# Side-chain replacements in a minibinder against a DUF7344 protein

The target is a DUF7344 domain-containing protein from Halobacteria.

Target sequence: MNEGPFAFDTVLDLCGDTHRRIVLAVLAEEQRPLTVNDLTRTILTHNHHTAVTEASEGMLTEIRSSLYDTHIPKLESAGVIDYDPERKLVEPTEQFDRLQPHLSAILGIDPNLDDSIEL

Starting binder sequence: SNYYEITKEEARADLLAQAEKVRIDDGIDDPLFFVNMAIKFFQVMLKQLTDPKEIKGIKTRLEVAQEVKKELEAQ

Predicted starting complex, target first:
């Protein structure tokens, strides 16, 4: 049923947050299920420029809480990911594929992201 | 009411409403970045669309976003 262009409101709402843009970028690059720990590491590397082994417990807790409480629910509600809470796995959906042309263009203008986002 | 049959006034209101929603929901107060995202979105749509009425509507939305961008840059 979602055969038309991806909705304006959804794309801009999803791409408005820096951490959420990093999550979307790594999902687009990897094209496979990623764990919450994978996403945490990616956010640390690309937004905080910090290795997981060097991050404070407070920083890790804050990032994980935002993923669980805000980012994963928003992405799941938009239908672009499926989340498996038992395995802590985030997987892009077919709807994610319709997001990708817009996401790629938006990532190209983000001044804080100068390379492809990968694990 | 139709996404593609839109006046410039309606397109401006729509754009500003979405910018405000992102600001409130995510605490992001970077309207220039938001408007740049909108411009990219409309440019991608214009590469995908083939129906002339839809193209006209998206061109209207793009023109408005570019005007708002210039206004923000003048501040």
């Amino acid at each position: 049923m979602n055969e038309g262009p991806f909705a304006f409101d959804t794309v801009l709402d999803l791409c408005g947050d820096t951490h959420r843009r990093i999550v979307l970028a790594v999902l687009a690059e990897e094209q496979r299920p990623l764990t919450v720990n994978d996403l945490t590491r990616t956010i640390l590397t690309h937004n905080h420029h910090t290795a997981v082994t060097e991050a404070s417990e407070g920083m890790l807790t804050e990032i994980r809480s935002s993923l669980y409480d805000t980012h994963i629910p928003k992405l799941e509600s938009a239908g672009v990911i499926d989340y498996d809470p038992e395995r802590k796995l985030v997987e892009p959906t077919e709807q994610f594929d319709r997001l990708q042309p817009h996401l790629s263009a938006i990532l190209g203008i983000d001044p804080n992201l100068d390379d492809s986002i990968e694990l | 009411s139709n996404y593609y049959e839109i006046t410039k006034e309606e397109a401006r209101a729509d754009l500003l409403a979405q910018a405000e929603k992102v600001r409130i929901d995510d605490g992001i107060d970077d309207p220039l970045f938001f408007v740049n995202m909108a411009i990219k979105f409309f440019q991608v749509m214009l590469k995908q669309l083939t129906d002339p009425k839809e193209i006209k509507g998206i061109k209207t939305r793009l023109e408005v976003a570019q005007e708002v961008k210039k206004e923000l840059e003048a501040q």

All structures and binding effects described here are computed, not measured.

## Trial 1: Q18H and Q48E

Here is the prediction for Q18H with Q48E: binding is down from the starting design, which remains the reference. Binder H18 keeps the glutamine's contacts with target F8 and D9 and adds L12, while position 48 stays peripheral. Binder A38 loses contact with target F8, which may contribute, but the replacements cannot be judged separately.

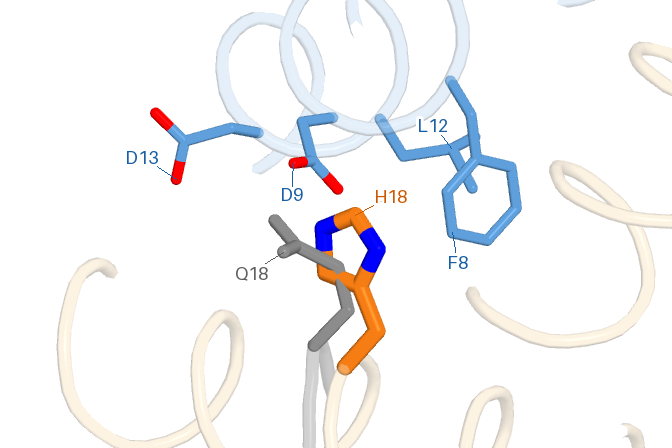
Q18H beside target F8, D9, L12 and D13, with the old side chain gray, the new one orange and target residues blue. The close-ups each come from a single predicted structure, whose polar contacts are dashed; the text follows the consensus of the predictions, so the two can differ.

## Trial 2: D26W and N36V

Per the model, D26W with N36V probably lowers affinity for the target. Binder D26 forms a salt bridge with target K74, despite lying near the like-charged target D13. Tryptophan trades that bridge for contacts with target L12, C15, G16 and R21, and binder V36 makes no lasting contact. The added surface may not repay the lost charge pair.

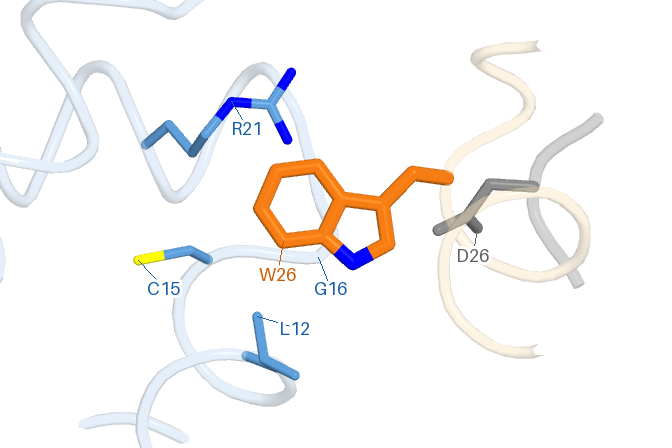
D26W among target L12, C15, G16 and R21, with the old binder laid onto the new pose.

## Trial 3: F33R and M37I

With F33R and M37I in place, predicted binding is far weaker than for the reference. Originally, binder F33 rests against target R21, I109, D110 and P111, and binder M37 against target C15, G16 and I106. The variant cannot be placed reliably, so its contacts are unknown. Repulsion from target R21 and the shorter reach of isoleucine are both plausible causes.

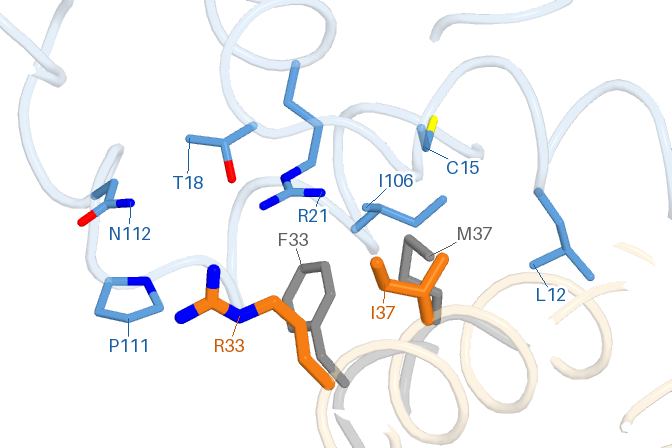
M37I and F33R with target L12, C15, T18, R21, I106, P111 and N112.

## Trial 4: K40V

The K40V variant, set against the reference, is predicted to be a stronger binder. The lysine lies against target A105 and I109; valine keeps both and adds I106. A compact, uncharged side chain likely fits this nonpolar patch of helix better than a long, flexible, charged one. K40V is carried forward into the reference.

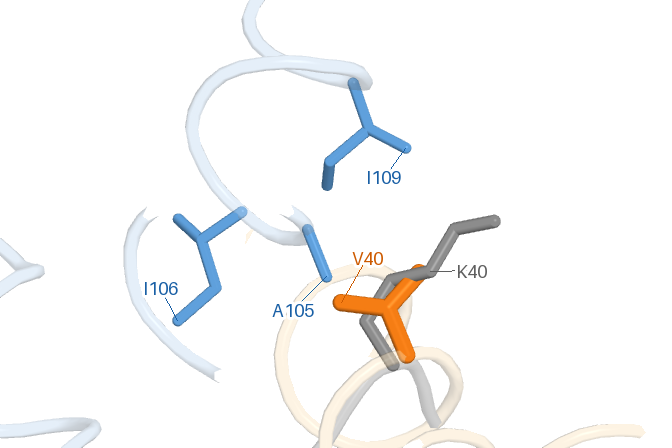
K40V beside target A105, I106 and I109.

## Trial 5: Q18H and V40F

The computed call for Q18H with V40F is that binding is sharply down. Binder H18 gains a hydrogen bond to target D9 but leaves F8. Binder F40 keeps target A105 and I109 but loses I106, suggesting that the ring is too large to settle where valine does. Q18H also appears in the losing pair of trial 1, so it may share the cost.

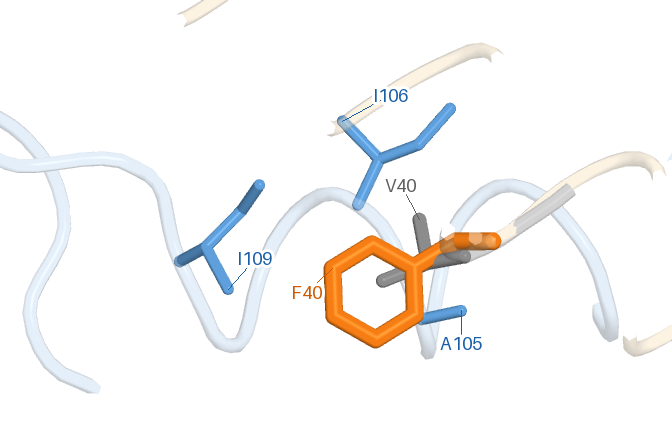
V40F beside target A105, I106 and I109.

## Trial 6: A38R and V44R

Per the model, A38R with V44R probably lowers affinity by a wide margin. In the reference, binder A38 meets target F8, and binder V44 meets target P101 and H102. No trustworthy arrangement emerges for the variant. Long, charged side chains may crowd a helix face that otherwise approaches the target closely.

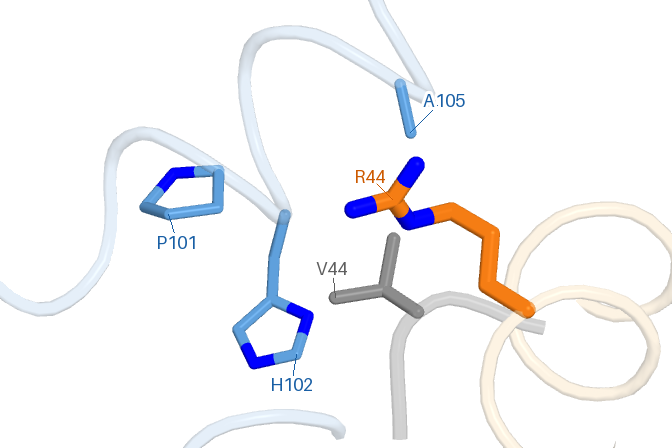
V44R with target P101, H102 and A105.

## Trial 7: F33Y and M45R

With F33Y and M45R in place, modelled binding is about the same as for the reference, and neither is kept. Binder Y33 preserves most of the ring's contacts and hydrogen bonds to target R21. Binder R45 leans on target H102, which methionine only grazes. Loss of the salt bridge from binder D26 to target K74 may offset these gains.

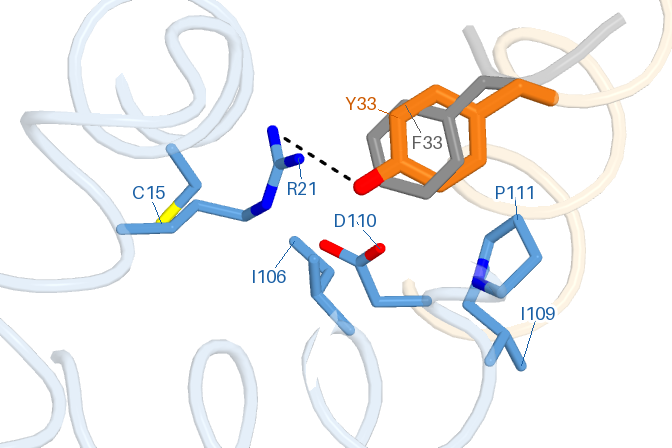
F33Y among target C15, R21, I106, I109, D110 and P111.

## Trial 8: V44Y

The V44Y variant, set against the reference, is predicted to be a much weaker binder. Tyrosine retains target P101 and H102 and adds A105, so the local contacts do not explain the drop. Farther away, binder Q18 loses target F8 and binder I28 loses target G16, hinting that the large ring shifts how the binder sits.

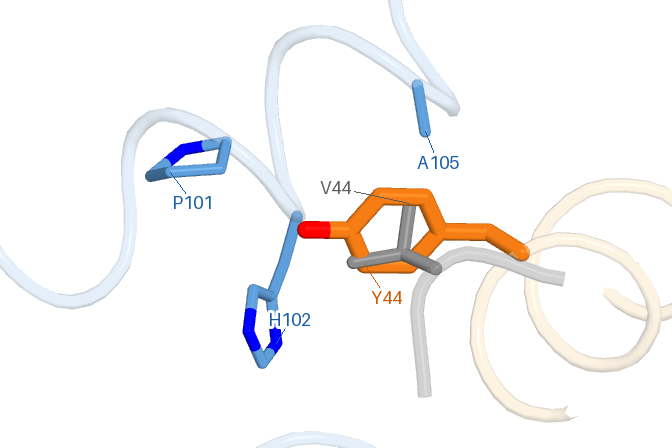
V44Y beside target P101, H102 and A105.

## Trial 9: L15I and M45S

Here is the prediction for L15I with M45S: binding is up. Where methionine only brushes target H102, serine hydrogen bonds to both target N2 and H102. Binder position 15 gives up a faint contact with target F8. Elsewhere, binder Q18 bonds to the backbone of target D9, and binder K21 forms a salt bridge with target D13. The new polar contacts may explain the gain, though neither replacement is isolated. Both enter the reference.

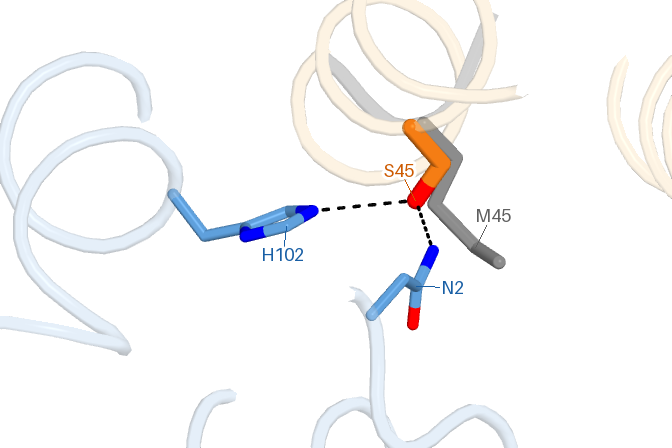
M45S beside target N2 and H102.

## Trial 10: A38R

Per the model, A38R alone probably lowers affinity severely. Arginine forms a salt bridge with target D9 and reaches L12, but alanine's contact with target F8 disappears. Binder Q18 also loses target F8 and its backbone bond to D9. The likely problem is bulk beside the target's aromatic ring, which a new salt bridge does not repay.

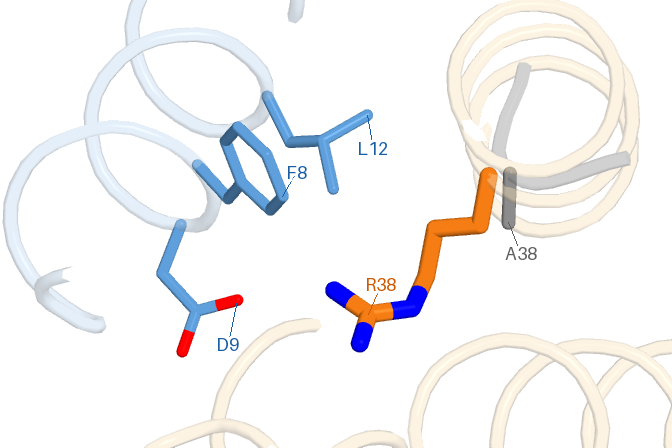
A38R beside target F8, D9 and L12.

## Trial 11: Q18K and A38D

With Q18K and A38D in place, expected binding matches the reference, which stands. Binder K18 stays against target F8 and D9, exchanging a backbone hydrogen bond for a salt bridge to D9. Binder D38 only skims target F8 and L12. Size may matter more than charge at position 38, although the lysine could be masking a cost.

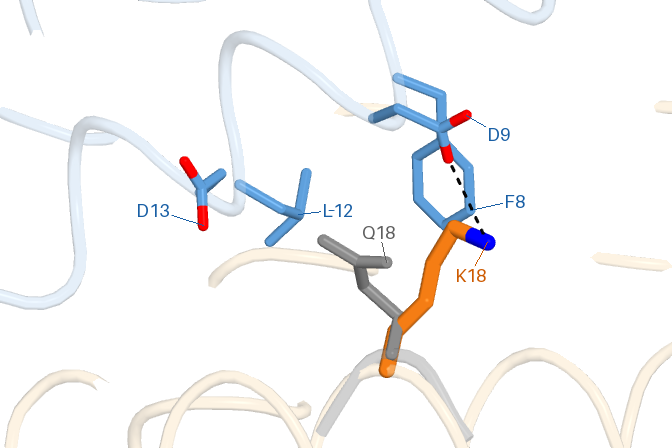
Q18K beside target F8, D9, L12 and D13.

## Trial 12: V22S and F42M

Set against the reference, the variant with V22S and F42M is a weaker binder in the model. Serine loses valine's light contacts with target L12, D13 and G16, and methionine hardly reaches target F8, which binder F42 contacts steadily. The salt bridge from binder K21 to target D13 also goes. Thinner nonpolar cover from either replacement could be responsible.

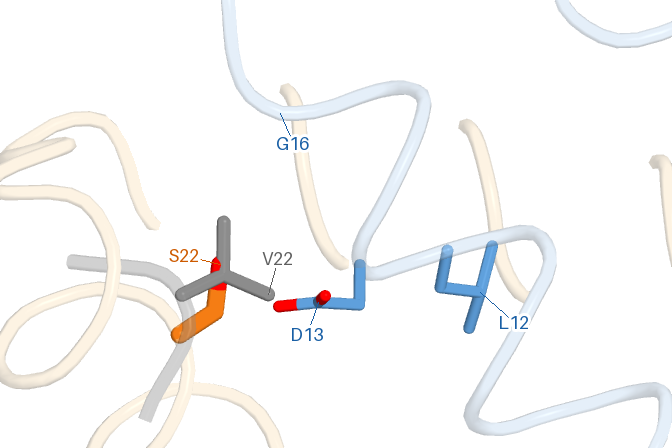
V22S near target L12, D13 and G16.

## Trial 13: Q18L and F41H

The computed call for Q18L with F41H is that binding is flat, so neither is kept. Binder L18 loses the backbone bond to target D9 but gains target L12. Binder F41 spans target A7, F8, V11, L12 and H102; histidine covers just F8 and V11, while hydrogen bonding to H102 and the F8 backbone. The polar and nonpolar exchanges appear to balance.

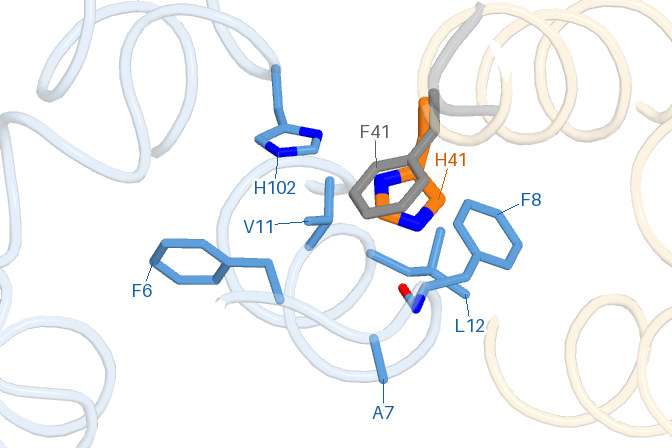
F41H among target F6, A7, F8, V11, L12 and H102.

## Trial 14: V22K and F34Q

Per the model, V22K with F34Q probably does not alter affinity, and the reference stands. Unlike valine, binder K22 makes a salt bridge and a backbone hydrogen bond with target D13, but it also approaches the positive target R20 and K74. Binder Q34 loosens phenylalanine's contact with target L12. Repulsion and lost packing may cancel the new attraction.

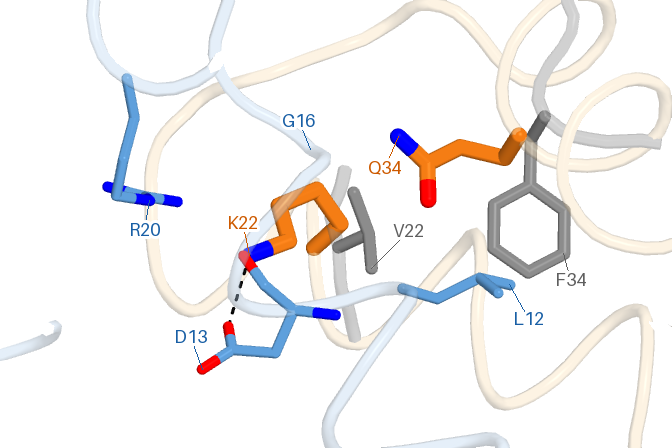
V22K and F34Q near target L12, D13, G16 and R20.

## Trial 15: I28L and S45D

With I28L and S45D in place, predicted binding is stronger than for the reference. Binder loop position 28 only grazes target G16 with either side chain. Binder D45 keeps the hydrogen bond to target H102 and drops the one to N2, while binder Q18 gains one to target D13. A carboxylate may partner histidine better than a hydroxyl does, but the gain belongs to the pair. Both are carried forward.

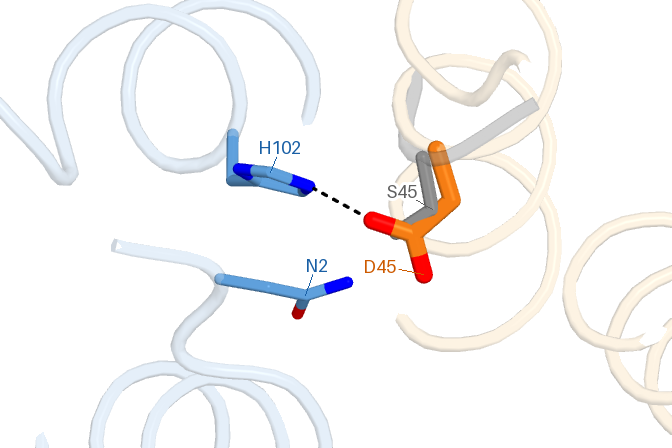
S45D beside target N2 and H102.

## Trial 16: V22W

The V22W variant, set against the reference, is expected to be a weaker binder. Tryptophan presses against target L12 and G16, which valine only brushes. However, binder Q18 loses packing against target D9 and its bond to D13, and binder K21 loses its salt bridge to target D13. The rigid ring seems to disrupt its neighbors' polar contacts.

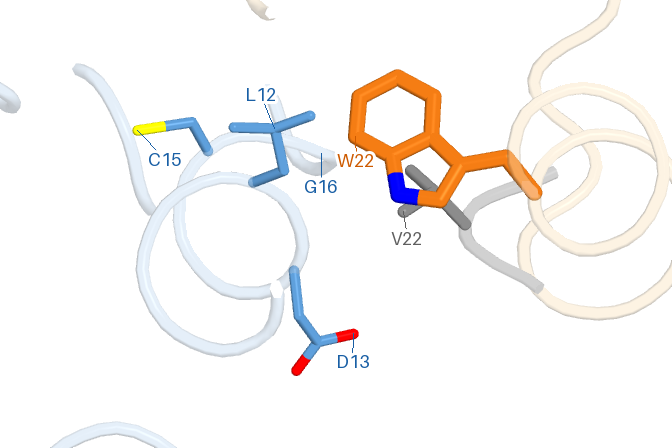
V22W beside target L12, D13, C15 and G16.

## Trial 17: N36E and V40S

Here is the prediction for N36E with V40S: binding is flat, and the reference is unchanged. Binder position 36 remains at the fringe of target I109. Binder S40 holds target A105 and I106 but lets go of I109. Serine and valine both contact I106, unlike lysine and phenylalanine, so compactness may count for more than hydrophobicity here.

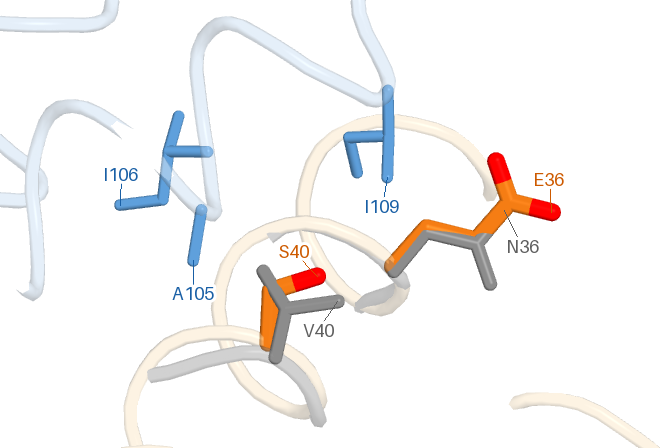
V40S and N36E near target A105, I106 and I109.

## Trial 18: D25E and F34Q

Per the model, D25E with F34Q probably leaves affinity unchanged, and neither is kept. The longer binder E25 reaches target K74 for a salt bridge but also nears the negative target D13. Binder Q34 gives up target L12, which binder Q18 now touches. These exchanges plausibly even out.

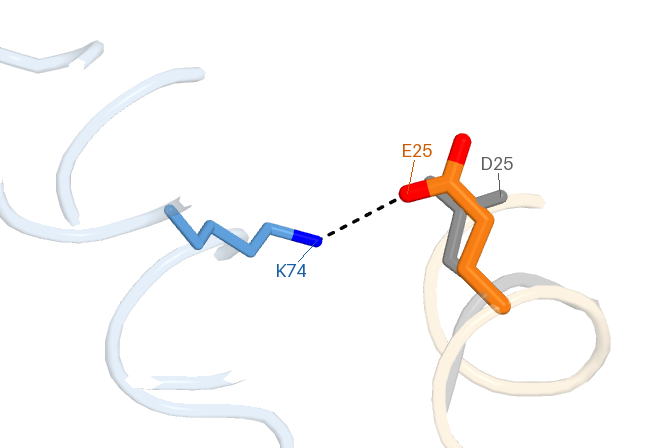
D25E beside target K74.

## Trial 19: Y3F and L28K

With Y3F and L28K in place, computed binding is about the same as for the reference, which is retained. Binder F3 keeps target F8 but loses G4 and P5. Salt bridges form from binder K28 to target D17 and from binder D25 to target K74. Binder Q18 loses target F8 and its bond to D13, perhaps offsetting them.

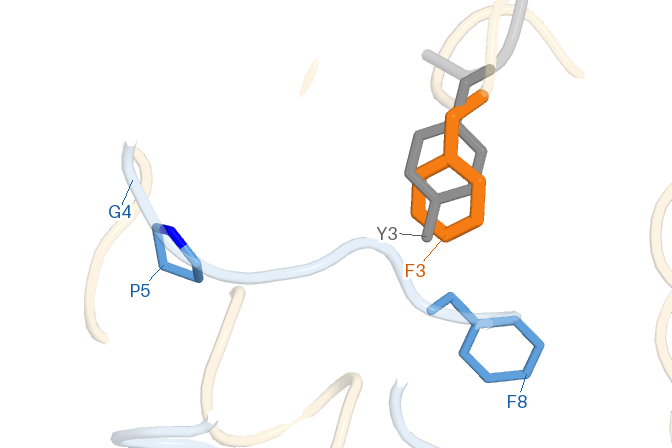
Y3F beside target G4, P5 and F8.

## The resulting design

The best design is the reference from trial 15. It carries L15I, I28L, K40V and M45D relative to the start and is predicted to bind far more strongly.

Final binder sequence: SNYYEITKEEARADILAQAEKVRIDDGLDDPLFFVNMAIVFFQVDLKQLTDPKEIKGIKTRLEVAQEVKKELEAQ

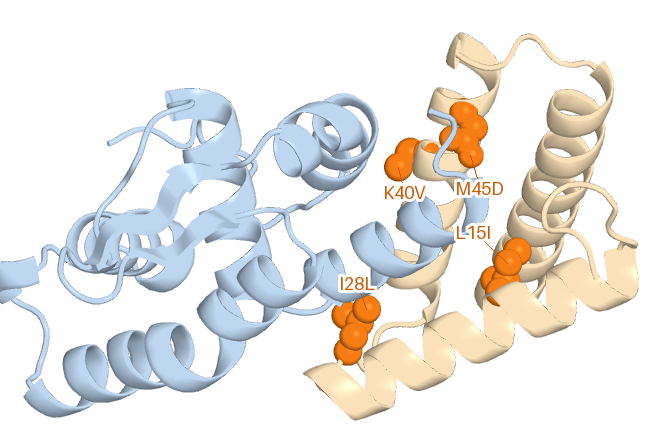
The whole final complex, with the target pale blue, the binder pale orange and side chains that differ from the start as orange spheres.

## What the predictions favor for this target

The predictions favor a largely nonpolar face on the binder's second helix. Binder A38, F41 and F42 surround target F8, helped by binder Y3 from a loop. Binder F34 and M37 cover target L12, and binder F33 lies against target R21 and I109 through P111. Tyrosine at 33, glutamine at 34 and histidine at 41 appear tolerated, though each is seen only alongside another replacement.

Compact side chains are favored where the helices seem to meet closely: alanine at binder position 38, valine at 40 against target A105, I106 and I109, and valine at 44 against target P101 and H102.

Around this core, the preferred design places a short hydrogen-bonding residue at binder position 45 toward target H102, binder Q18 and K21 toward target D13, and an acid at binder position 26 toward target R20 and K74. Variants that place new salt-bridging residues at 18, 22, 25 or 28 show no net predicted gain.

The clearest things to avoid are arginine at 38, tyrosine at 44 and tryptophan at 22, each of which makes new contacts yet lowers predicted affinity on its own. Paired replacements also argue for caution with large rings at 26 or 40, histidine at 18, and changing F33 and M37 together.